# An antibody Fv against a helical face and charged tail of aryl-sulfate sulfotransferase

The site on aryl-sulfate sulfotransferase from Methylocystis bryophila posed a mixed chemical problem. A binder had to cover a largely nonpolar helical surface while satisfying the charged side chains and exposed backbone around it, particularly along the C-terminal tail. All structures and binding changes described here were predicted by computer, and none was measured in the lab.

Target sequence: MEKNLDPGPPQKRSITIAGHKTSVSLEAAFWNVLRQLALDEGSSLAALVAKVDAGRGKANLSSALRVYALERTARAE

Starting Fv: VH: QVQLVQSGAEVRKPGASVKVSCKASGDNFELNVISWVRQAPGQGLEWMGSIIIILRIIAYAQKFQGRVTITADESTSTAYMELSSLRSEDTAIYYCARRLVTKARLDSWGKGTLVTVSS VL: DIQMTQSPSTLSASIGDRVTITCRASEGIGKYLAWYQQKPGKAPKLLIYKASTLQSGAPSRFSGSGSGTDFTLTISSLQPDDFATYYCQQLDRNIITFGGGTKLEIK

Predicted starting complex, target first:
Amino acid sequence: MEKNLDPGPPQKRSITIAGHKTSVSLEAAFWNVLRQLALDEGSSLAALVAKVDAGRGKANLSSALRVYALERTARAE
Amino acid sequence: QVQLVQSGAEVRKPGASVKVSCKASGDNFELNVISWVRQAPGQGLEWMGSIIIILRIIAYAQKFQGRVTITADESTSTAYMELSSLRSEDTAIYYCARRLVTKARLDSWGKGTLVTVSS
Amino acid sequence: DIQMTQSPSTLSASIGDRVTITCRASEGIGKYLAWYQQKPGKAPKLLIYKASTLQSGAPSRFSGSGSGTDFTLTISSLQPDDFATYYCQQLDRNIITFGGGTKLEIK
């Protein structure tokens, strides 16, 4: 059980938001959940990241994306 | 489409433990959430717990906290549920069911594993 | 935990009848409610999801409605194959809750 709690290292990706390239680092599990969420919505991963960025308030982007992924798995559509 | 194949029926004495397996077919095992749901004779469906494989999160129903251990082995695409300190009221059919990590619906169910706890 | 209250627990009906089964959540769950059909000795089978979306292969006489806390499963004209037990289900904060079930019996 506890062996499965290792998320692995963050993976860096360059994402364009509002014409500006932004570097985002997330563990593979979060990228995979976000990718699936984008597919479910018929959007690109970049578009999903931009949406979360626009609504993140005071959280940094990586933290906002992890929270978003967690919330969408906990109360999935 | 995912198919779930469960291990065979088990007979146990009170106080023992039982471990039921649920092998998932298909690609992307990690994108599944495997849920364990039991049904005592003539009774309704009772959720026991789930494993969100990709996030390594396990949720347990309060009733079973401390008696149920849910694990998964990605190399064999298999989830496991172990129930300890068995009582006669634990006699039930134990189902595994799956949802995609992004969906709420349990769209695939195993055939169930009968666990009989002899008094 | 969100409680799901399903009614009636047992329903006797005749072939051709219009049947309504209800499910009430203790907190708002939006439209994220699923309905399952279970026949004796068989695993449950997904029938409706997102309150009103019919699962592929399910008969069109089944429909679902509702949002928030109050949900309804309707069979427009009961057929012999529809005598079964029906369960509603929701997911919140990784917790799954089923309704208590409605056993639909032949009158």
């Amino acid at each position: 059980m506890e062996k499965n709690l290792d998320p692995g290292p963050p993976q860096k990706r360059s994402i364009t938001i509002a014409g500006h390239k932004t570097s985002v680092s997330l563990e593979a599990a979060f990228w995979n959940v976000l990718r699936q969420l984008a597919l479910d919505e018929g959007s690109s991963l970049a578009a999903l990241v931009a949406k979360v960025d626009a609504g993140r308030g005071k959280a940094n982007l990586s933290s906002a994306l992890r929270v978003y992924a967690l919330e969408r798995t906990a109360r999935a559509e | 489409q995912v198919q779930l194949v469960q291990s065979g029926a088990e007979v146990r004495k009170p106080g023992a433990s039982v471990k039921v397996s649920c092998k998932a077919s298909g690609d992307n095992f990690e994108l599944n959430v495997i849920s364990w749901v039991r049904q005592a004779p003539g009774q309704g469906l009772e959720w026991m717990g789930s494993i969100i494989i990709i996030l390594r999160i396990i949720a347990y129903a309060q009733k079973f906290q401390g008696r149920v251990t849910i694990t998964a082995d990605e190399s064999t695409s298999t989830a496991y549920m172990e129930l300890s300190s068995l009582r006669s009221e634990d006699t039930a059919i134990y189902y595994c069911a799956r949802r995609l990590v992004t969906k709420a619906r349990l769209d695939s169910w195993g055939k169930g594993t009968l666990v009989t706890v002899s008094s | 935990d969100i409680q799901m209250t399903q009614s009636p627990s047992t329903l006797s009906a005749s072939i051709g009848d219009r049947v309504t089964i209800t499910c009430r959540a203790s907190e708002g769950i939006g439209k994220y409610l699923a309905w399952y059909q279970q026949k004796p000795g068989k695993a449950p089978k997904l029938l409706i999801y997102k309150a009103s979306t019919l699962q592929s292969g399910a008969p069109s006489r089944f429909s679902g409605s509702g949002s928030g806390t109050d949900f309804t499963l309707t069979i427009s004209s009961l057929q012999p194959d529809d005598f079964a037990t029906y369960y509603c289900q929701q997911l919140d904060r990784n917790i799954i809750t089923f309704g208590g079930g409605t056993k639909l019996e032949i009158k």

Numbering is sequential along each chain and follows no antibody scheme. In the starting model, heavy CDR-H2 lay against target Ala29, Phe30 and Val33, CDR-H3 reached target Asp40 and Thr73, and the light chain met the target from Ala74 to Glu77. Each design was made from, and compared with, the best design so far.

## CDR-L1 and the helical face

The first design carried light I29A, at a CDR-L1 isoleucine with no steady target contact. According to the structural model, the substitution decreased binding, and it was dropped. Alanine made no steady contact either, so the contacts did not explain the loss. The larger side chain may have supported the loop from within.

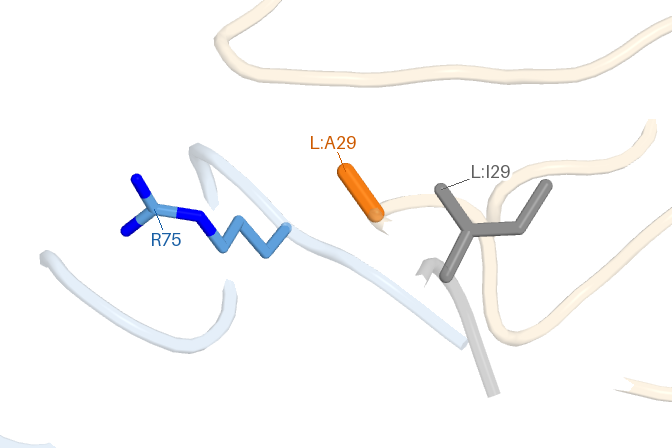
Light I29A near target Arg75, with the old side chain in gray, the new one in orange and the target in blue. Throughout, dashed lines are the polar contacts of just the one model drawn; only those that persist from model to model count as bonds in the text.

The next design combined heavy I52Q, heavy L55F and light R93D. Heavy Ile52 had no steady partner, heavy Leu55 rested against target Phe30 and Thr73, and light Arg93 shared a backbone hydrogen bond with target Ala74. The predicted result was a large improvement, and all three substitutions were carried forward.

Heavy Phe55 kept the leucine's partners and added target Ala29, Val33 and Leu70. Heavy Gln52 hydrogen-bonded to target Thr73, and light Asp93 preserved the backbone bond. Elsewhere, light Lys50 gained a salt bridge to target Glu77, while heavy Thr102 lost its backbone bond to that residue and heavy Ile54 lost its contact with target Asn32. Fuller coverage of the nonpolar patch by the ring was a plausible cause, though no substitution was tested alone.

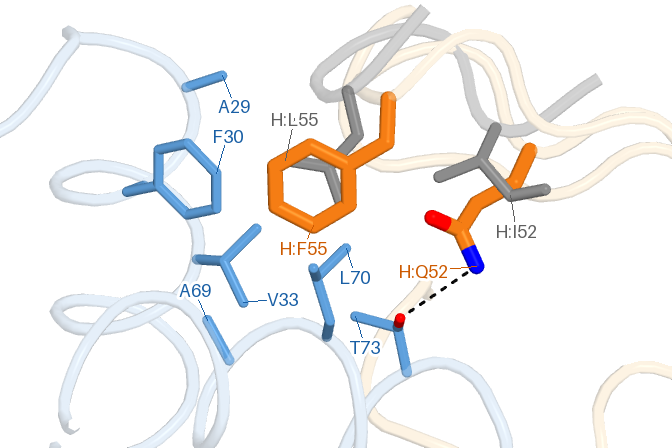
Heavy L55F and I52Q with target Ala29, Phe30, Val33, Ala69, Leu70 and Thr73.

Heavy E30R, heavy L31Y and light L91Q were then made together. Heavy Glu30 had hydrogen-bonded to target Asn32, heavy Leu31 had grazed target Asn32 and Gln36, and light Leu91 had sat against target Ala76. In short, the prediction was far worse, and the design was discarded. The Fv could not be placed reliably, so new contacts could not be read. The charge reversal, the added bulk or the loss of a nonpolar contact could each have contributed.

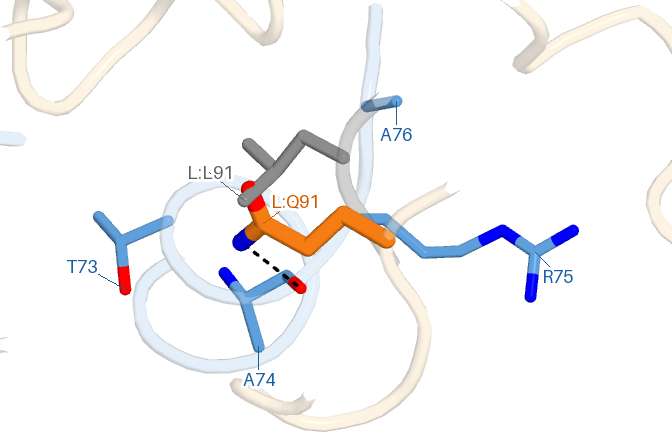
Light L91Q with target Thr73, Ala74, Arg75 and Ala76.

## CDR-H2 and CDR-H3 across the helices

Another design carried heavy F55S, L100F and A104G. Heavy Phe55 had covered the nonpolar patch, heavy Leu100 had brushed target Gln36, and heavy Ala104 had shared a backbone hydrogen bond with target Glu77. According to the model, these substitutions greatly decreased binding, and none was kept. No dependable bound arrangement emerged. Serine would have left much of the patch uncovered and glycine may have loosened CDR-H3, but the three effects could not be separated.

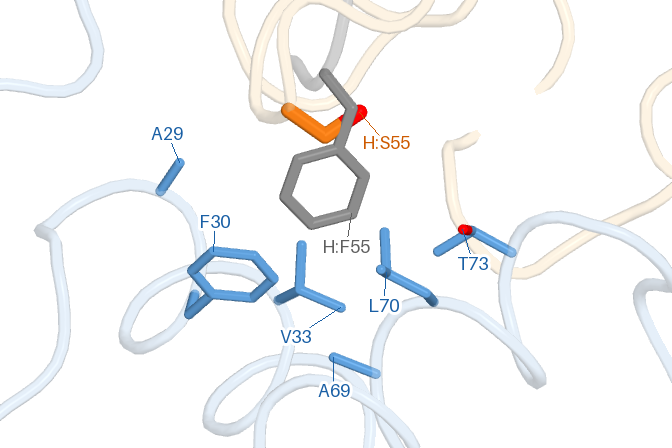
Heavy F55S with target Ala29, Phe30, Val33, Ala69, Leu70 and Thr73.

Heavy F55Y and L100H again changed the ring on the patch and the leucine beside target Gln36. The pair amounted to a large predicted setback and was dropped. The model left the binding orientation uncertain. Burying a tyrosine hydroxyl among nonpolar groups may have been costly, although the histidine could also have been responsible.

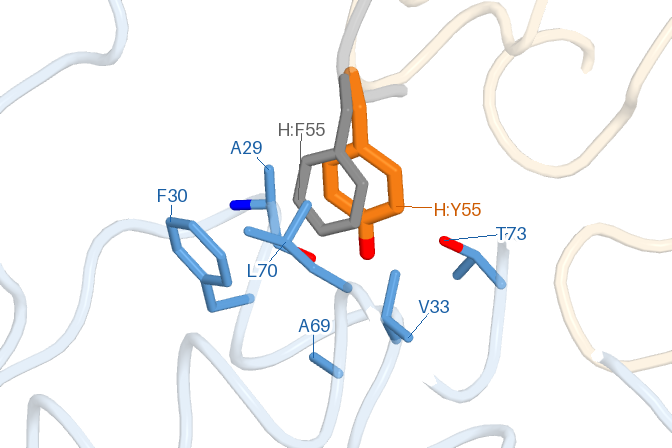
Heavy F55Y, laid onto the earlier design's pose, with target Ala29, Phe30, Val33, Leu70 and Thr73.

## CDR-H1 behind the contact surface

Heavy N32S shortened a polar residue that had no steady contact with the target. In a word, the prediction was neutral, and the best design so far stayed as it was. The serine also stayed clear of the target. Heavy Gln52 gained a hydrogen bond to the backbone of target Thr73 and light Lys50 lost its salt bridge to target Glu77, changes that may have been minor or offsetting.

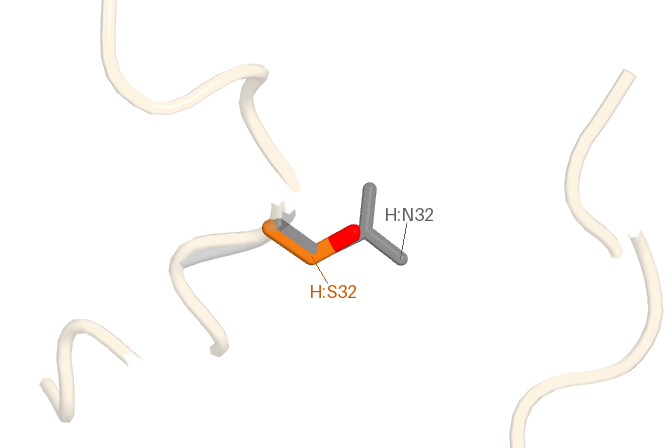
Heavy N32S, with no target residue close enough to be drawn.

Heavy V33A trimmed the neighboring residue, which likewise lacked a steady target partner. The structural model indicated increased binding, and this became the best design so far. Alanine made no steady contact, and the salt bridge from light Lys50 to target Glu77 disappeared, so the contacts did not account for the gain. A smaller side chain may have let the adjacent loops settle more comfortably.

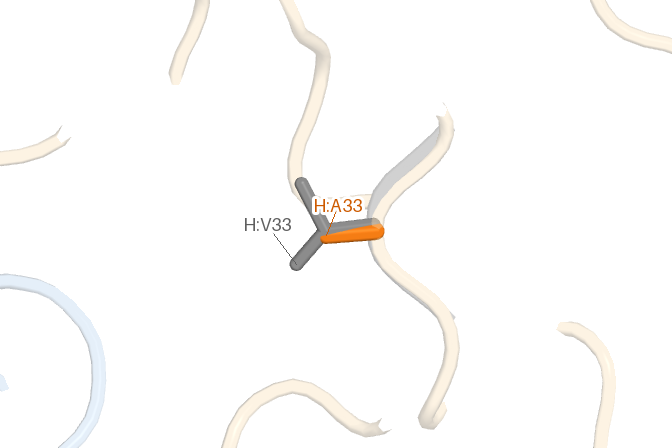
Heavy V33A, with no target residue near enough to be shown.

## The helix end and the tail

Heavy Q52I was paired with light D93N. Heavy Gln52 had hydrogen-bonded to both the side chain and backbone of target Thr73, while light Asp93 had bonded through its backbone to target Ala74 and leaned on Arg75. The computed result was a neutral change, and the pair was not adopted.

The isoleucine had no steady contact, the asparagine kept only the backbone bond, and heavy Leu100 settled against target Gln36. This suggested that neither the glutamine nor the aspartate was essential, pointing indirectly to heavy Phe55 as the main source of the earlier three-substitution gain.

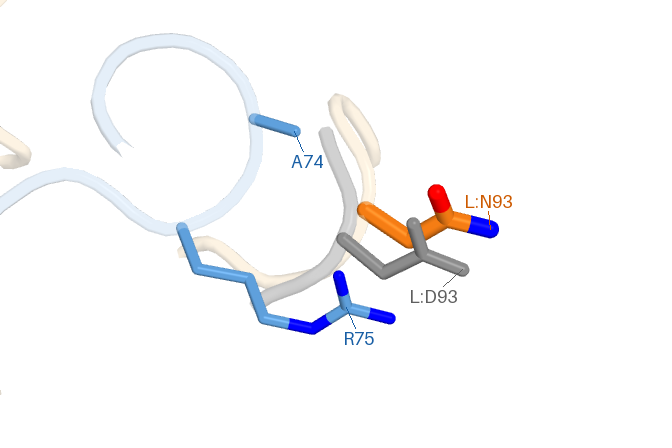
Light D93N with target Ala74 and Arg75.

Light Y32H replaced a tyrosine that lay against target Glu77. The one-word verdict from the model was neutral, and the tyrosine stayed. Histidine touched the same glutamate, so the smaller ring apparently did much the same job.

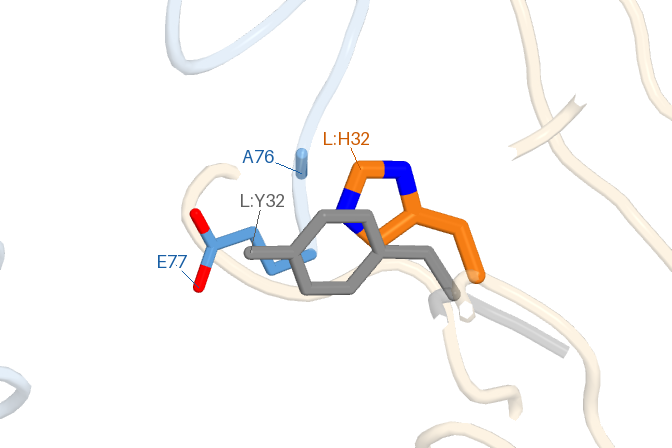
Light Y32H with target Ala76 and Glu77.

Heavy I57Y and R99Y introduced two tyrosines. Heavy Ile57 had made only glancing contact with target Glu2 and Leu70, whereas heavy Arg99 had hydrogen-bonded to the backbone of target Thr73. According to the model, the pair sharply decreased binding, and it was discarded. The complex was too uncertain to interpret. Arginine suits the exposed carbonyls at a helix end, so its loss was a reasonable suspect, as was crowding by either new ring.

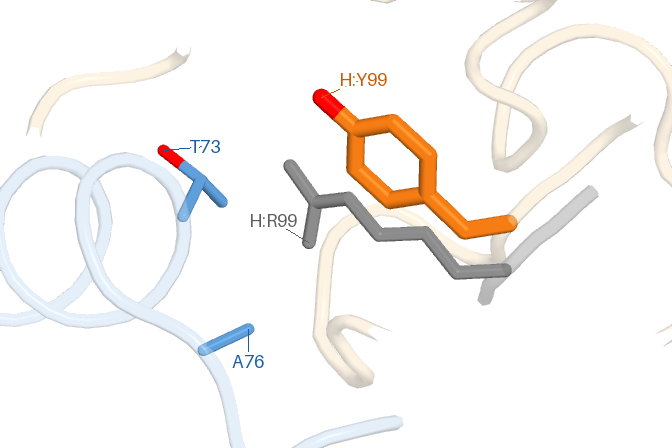
Heavy R99Y with target Thr73 and Ala76.

Light L91G removed the side chain that rested on target Ala76. This was a large predicted setback, and the leucine was retained. Glycine made no steady contact. Heavy Gln52 and Arg99 lost hydrogen bonds to target Thr73, and light Asp93 lost its bond to target Ala74, although heavy Leu31 gained contact with target Val33. The leucine probably helped hold the tail where these polar partners could reach it.

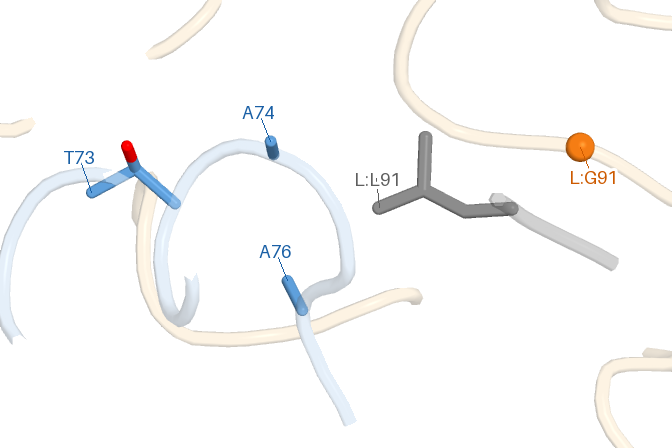
Light L91G with target Thr73, Ala74 and Ala76.

Light L91W put a large ring in place of the same leucine beside target Ala76. Put in a word, the prediction was worse, and the leucine again stayed. Tryptophan touched target Ala74, Arg75 and Ala76, and heavy Leu31 and Ala104 also gained packing. However, heavy Gln52 and Arg99 lost hydrogen bonds to target Thr73, and light Asn94 lost its backbone bond to target Ala74. Together with the glycine result, this suggested that either too much or too little bulk disturbed the bonds around the helix end.

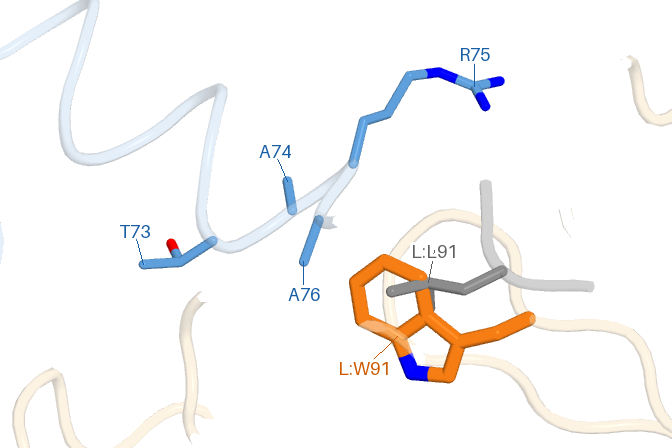
Light L91W with target Thr73, Ala74, Arg75 and Ala76.

## The CDR-H2 tip and the interface rim

Heavy I54L exchanged an isoleucine that contacted target Ala29 and Val33 for its isomer. In the structural model, binding decreased greatly, and the substitution was dropped. Leucine kept target Ala29 but lost Val33. Since size and polarity hardly changed, the branch near the isoleucine backbone probably mattered for fit or loop shape.

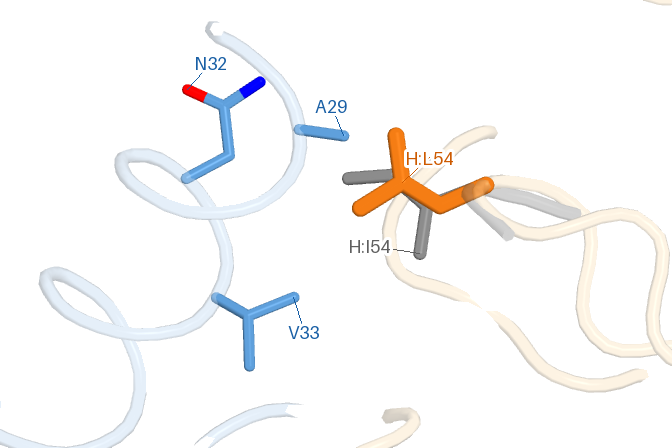
Heavy I54L with target Ala29, Asn32 and Val33.

Heavy N32S was tried again, now with light Y32S. The heavy asparagine had no steady partner, and the light tyrosine lay against target Glu77. The pair was a predicted improvement and became the best design so far.

Heavy Ser32 remained out of contact, light Ser32 only skimmed target Ala76 and Glu77, and heavy Ala104 gained packing against that glutamate. Removing the ring, which histidine had not done, may have let the tail approach CDR-H3. Heavy N32S alone had been neutral, but that was before heavy V33A, so the credit could not be firmly assigned to the light chain.

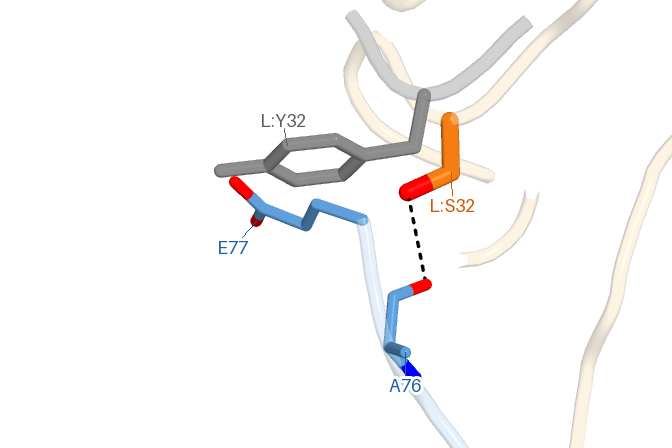
Light Y32S with target Ala76 and Glu77.

A further design combined heavy E30T, heavy F55Y and light S32M. Heavy Glu30 by then only grazed target Asn32, heavy Phe55 covered the nonpolar patch, and light Ser32 lightly touched target Ala76 and Glu77. In brief, the prediction was far worse, and nothing was carried forward. The model found no trustworthy placement. Both designs with heavy Tyr55 fared badly, consistent with a poorly tolerated hydroxyl, but both also contained other substitutions.

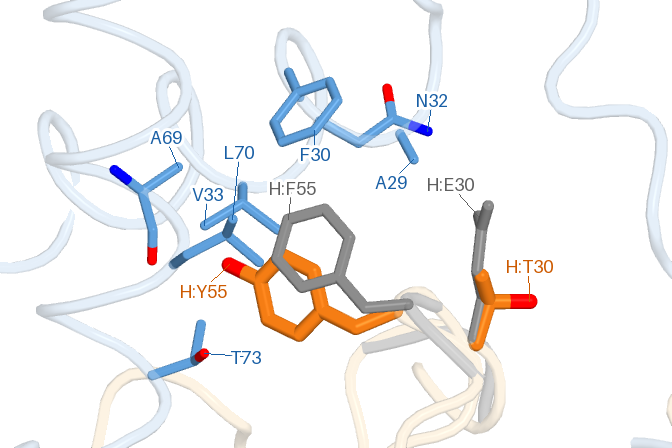
Heavy F55Y and E30T, laid onto the earlier design's pose, with target Ala29, Phe30, Asn32, Val33, Leu70 and Thr73.

Heavy F55V changed only the ring that contacted target Ala29, Phe30, Val33, Leu70 and Thr73. According to the model, it greatly decreased binding, and the phenylalanine was retained. Valine made just a faint contact with target Val33. Nonpolar character alone therefore seemed insufficient without the reach to span the patch.

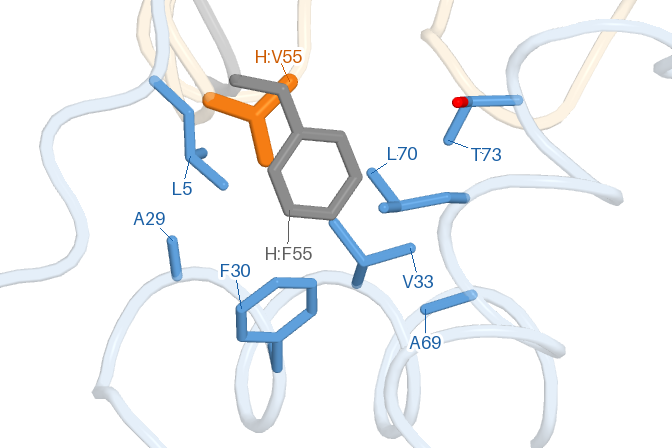
Heavy F55V with target Leu5, Ala29, Phe30, Val33, Ala69, Leu70 and Thr73.

## The whole interface

The best design overall carried heavy N32S, V33A, I52Q and L55F with light Y32S and R93D. It was predicted to bind far better than the starting Fv, and its interface was modelled with confidence.

Final Fv: VH: QVQLVQSGAEVRKPGASVKVSCKASGDNFELSAISWVRQAPGQGLEWMGSIQIIFRIIAYAQKFQGRVTITADESTSTAYMELSSLRSEDTAIYYCARRLVTKARLDSWGKGTLVTVSS VL: DIQMTQSPSTLSASIGDRVTITCRASEGIGKSLAWYQQKPGKAPKLLIYKASTLQSGAPSRFSGSGSGTDFTLTISSLQPDDFATYYCQQLDDNIITFGGGTKLEIK

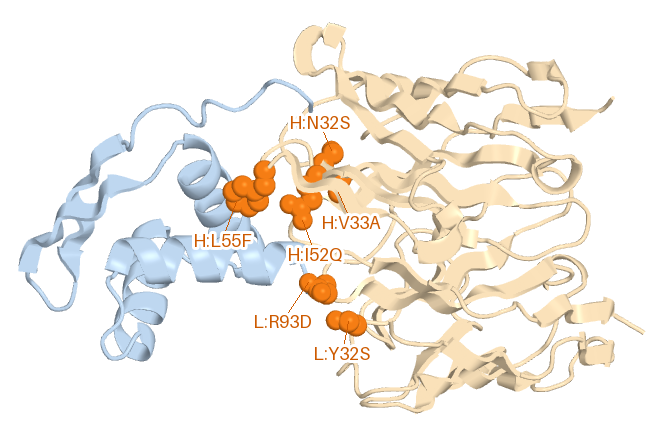
The whole final complex, with the target in pale blue, the binder in pale orange and the side chains that differ from the start as orange spheres.

On the helical face, the predictions favored closely fitted nonpolar side chains: heavy Phe55 spanning target Ala29, Phe30, Val33, Leu70 and Thr73, with the beta-branched heavy Ile54 beside it. At the tail they favored the medium-sized light Leu91 against target Ala76. That contact went with hydrogen bonds from heavy Arg99 and the more dispensable Gln52 to target Thr73, and from the backbones of light Asp93 and Asn94 to target Ala74.

Complementary polar groups completed the modelled interface. Heavy Thr102 and Lys103 met target Asp40, and light Asp92 and Asp93 formed salt bridges with target Arg75, although of these positions only light 93 was varied. Small side chains were favored at heavy 33 and, less certainly, at light 32.

The predictions argued against a short side chain at heavy 55, and probably a polar one too, against leucine at heavy 54, against glycine or tryptophan at light 91, and against trimming light Ile29. Extra packing was not favored when it came at the expense of the hydrogen bonds around the helix end.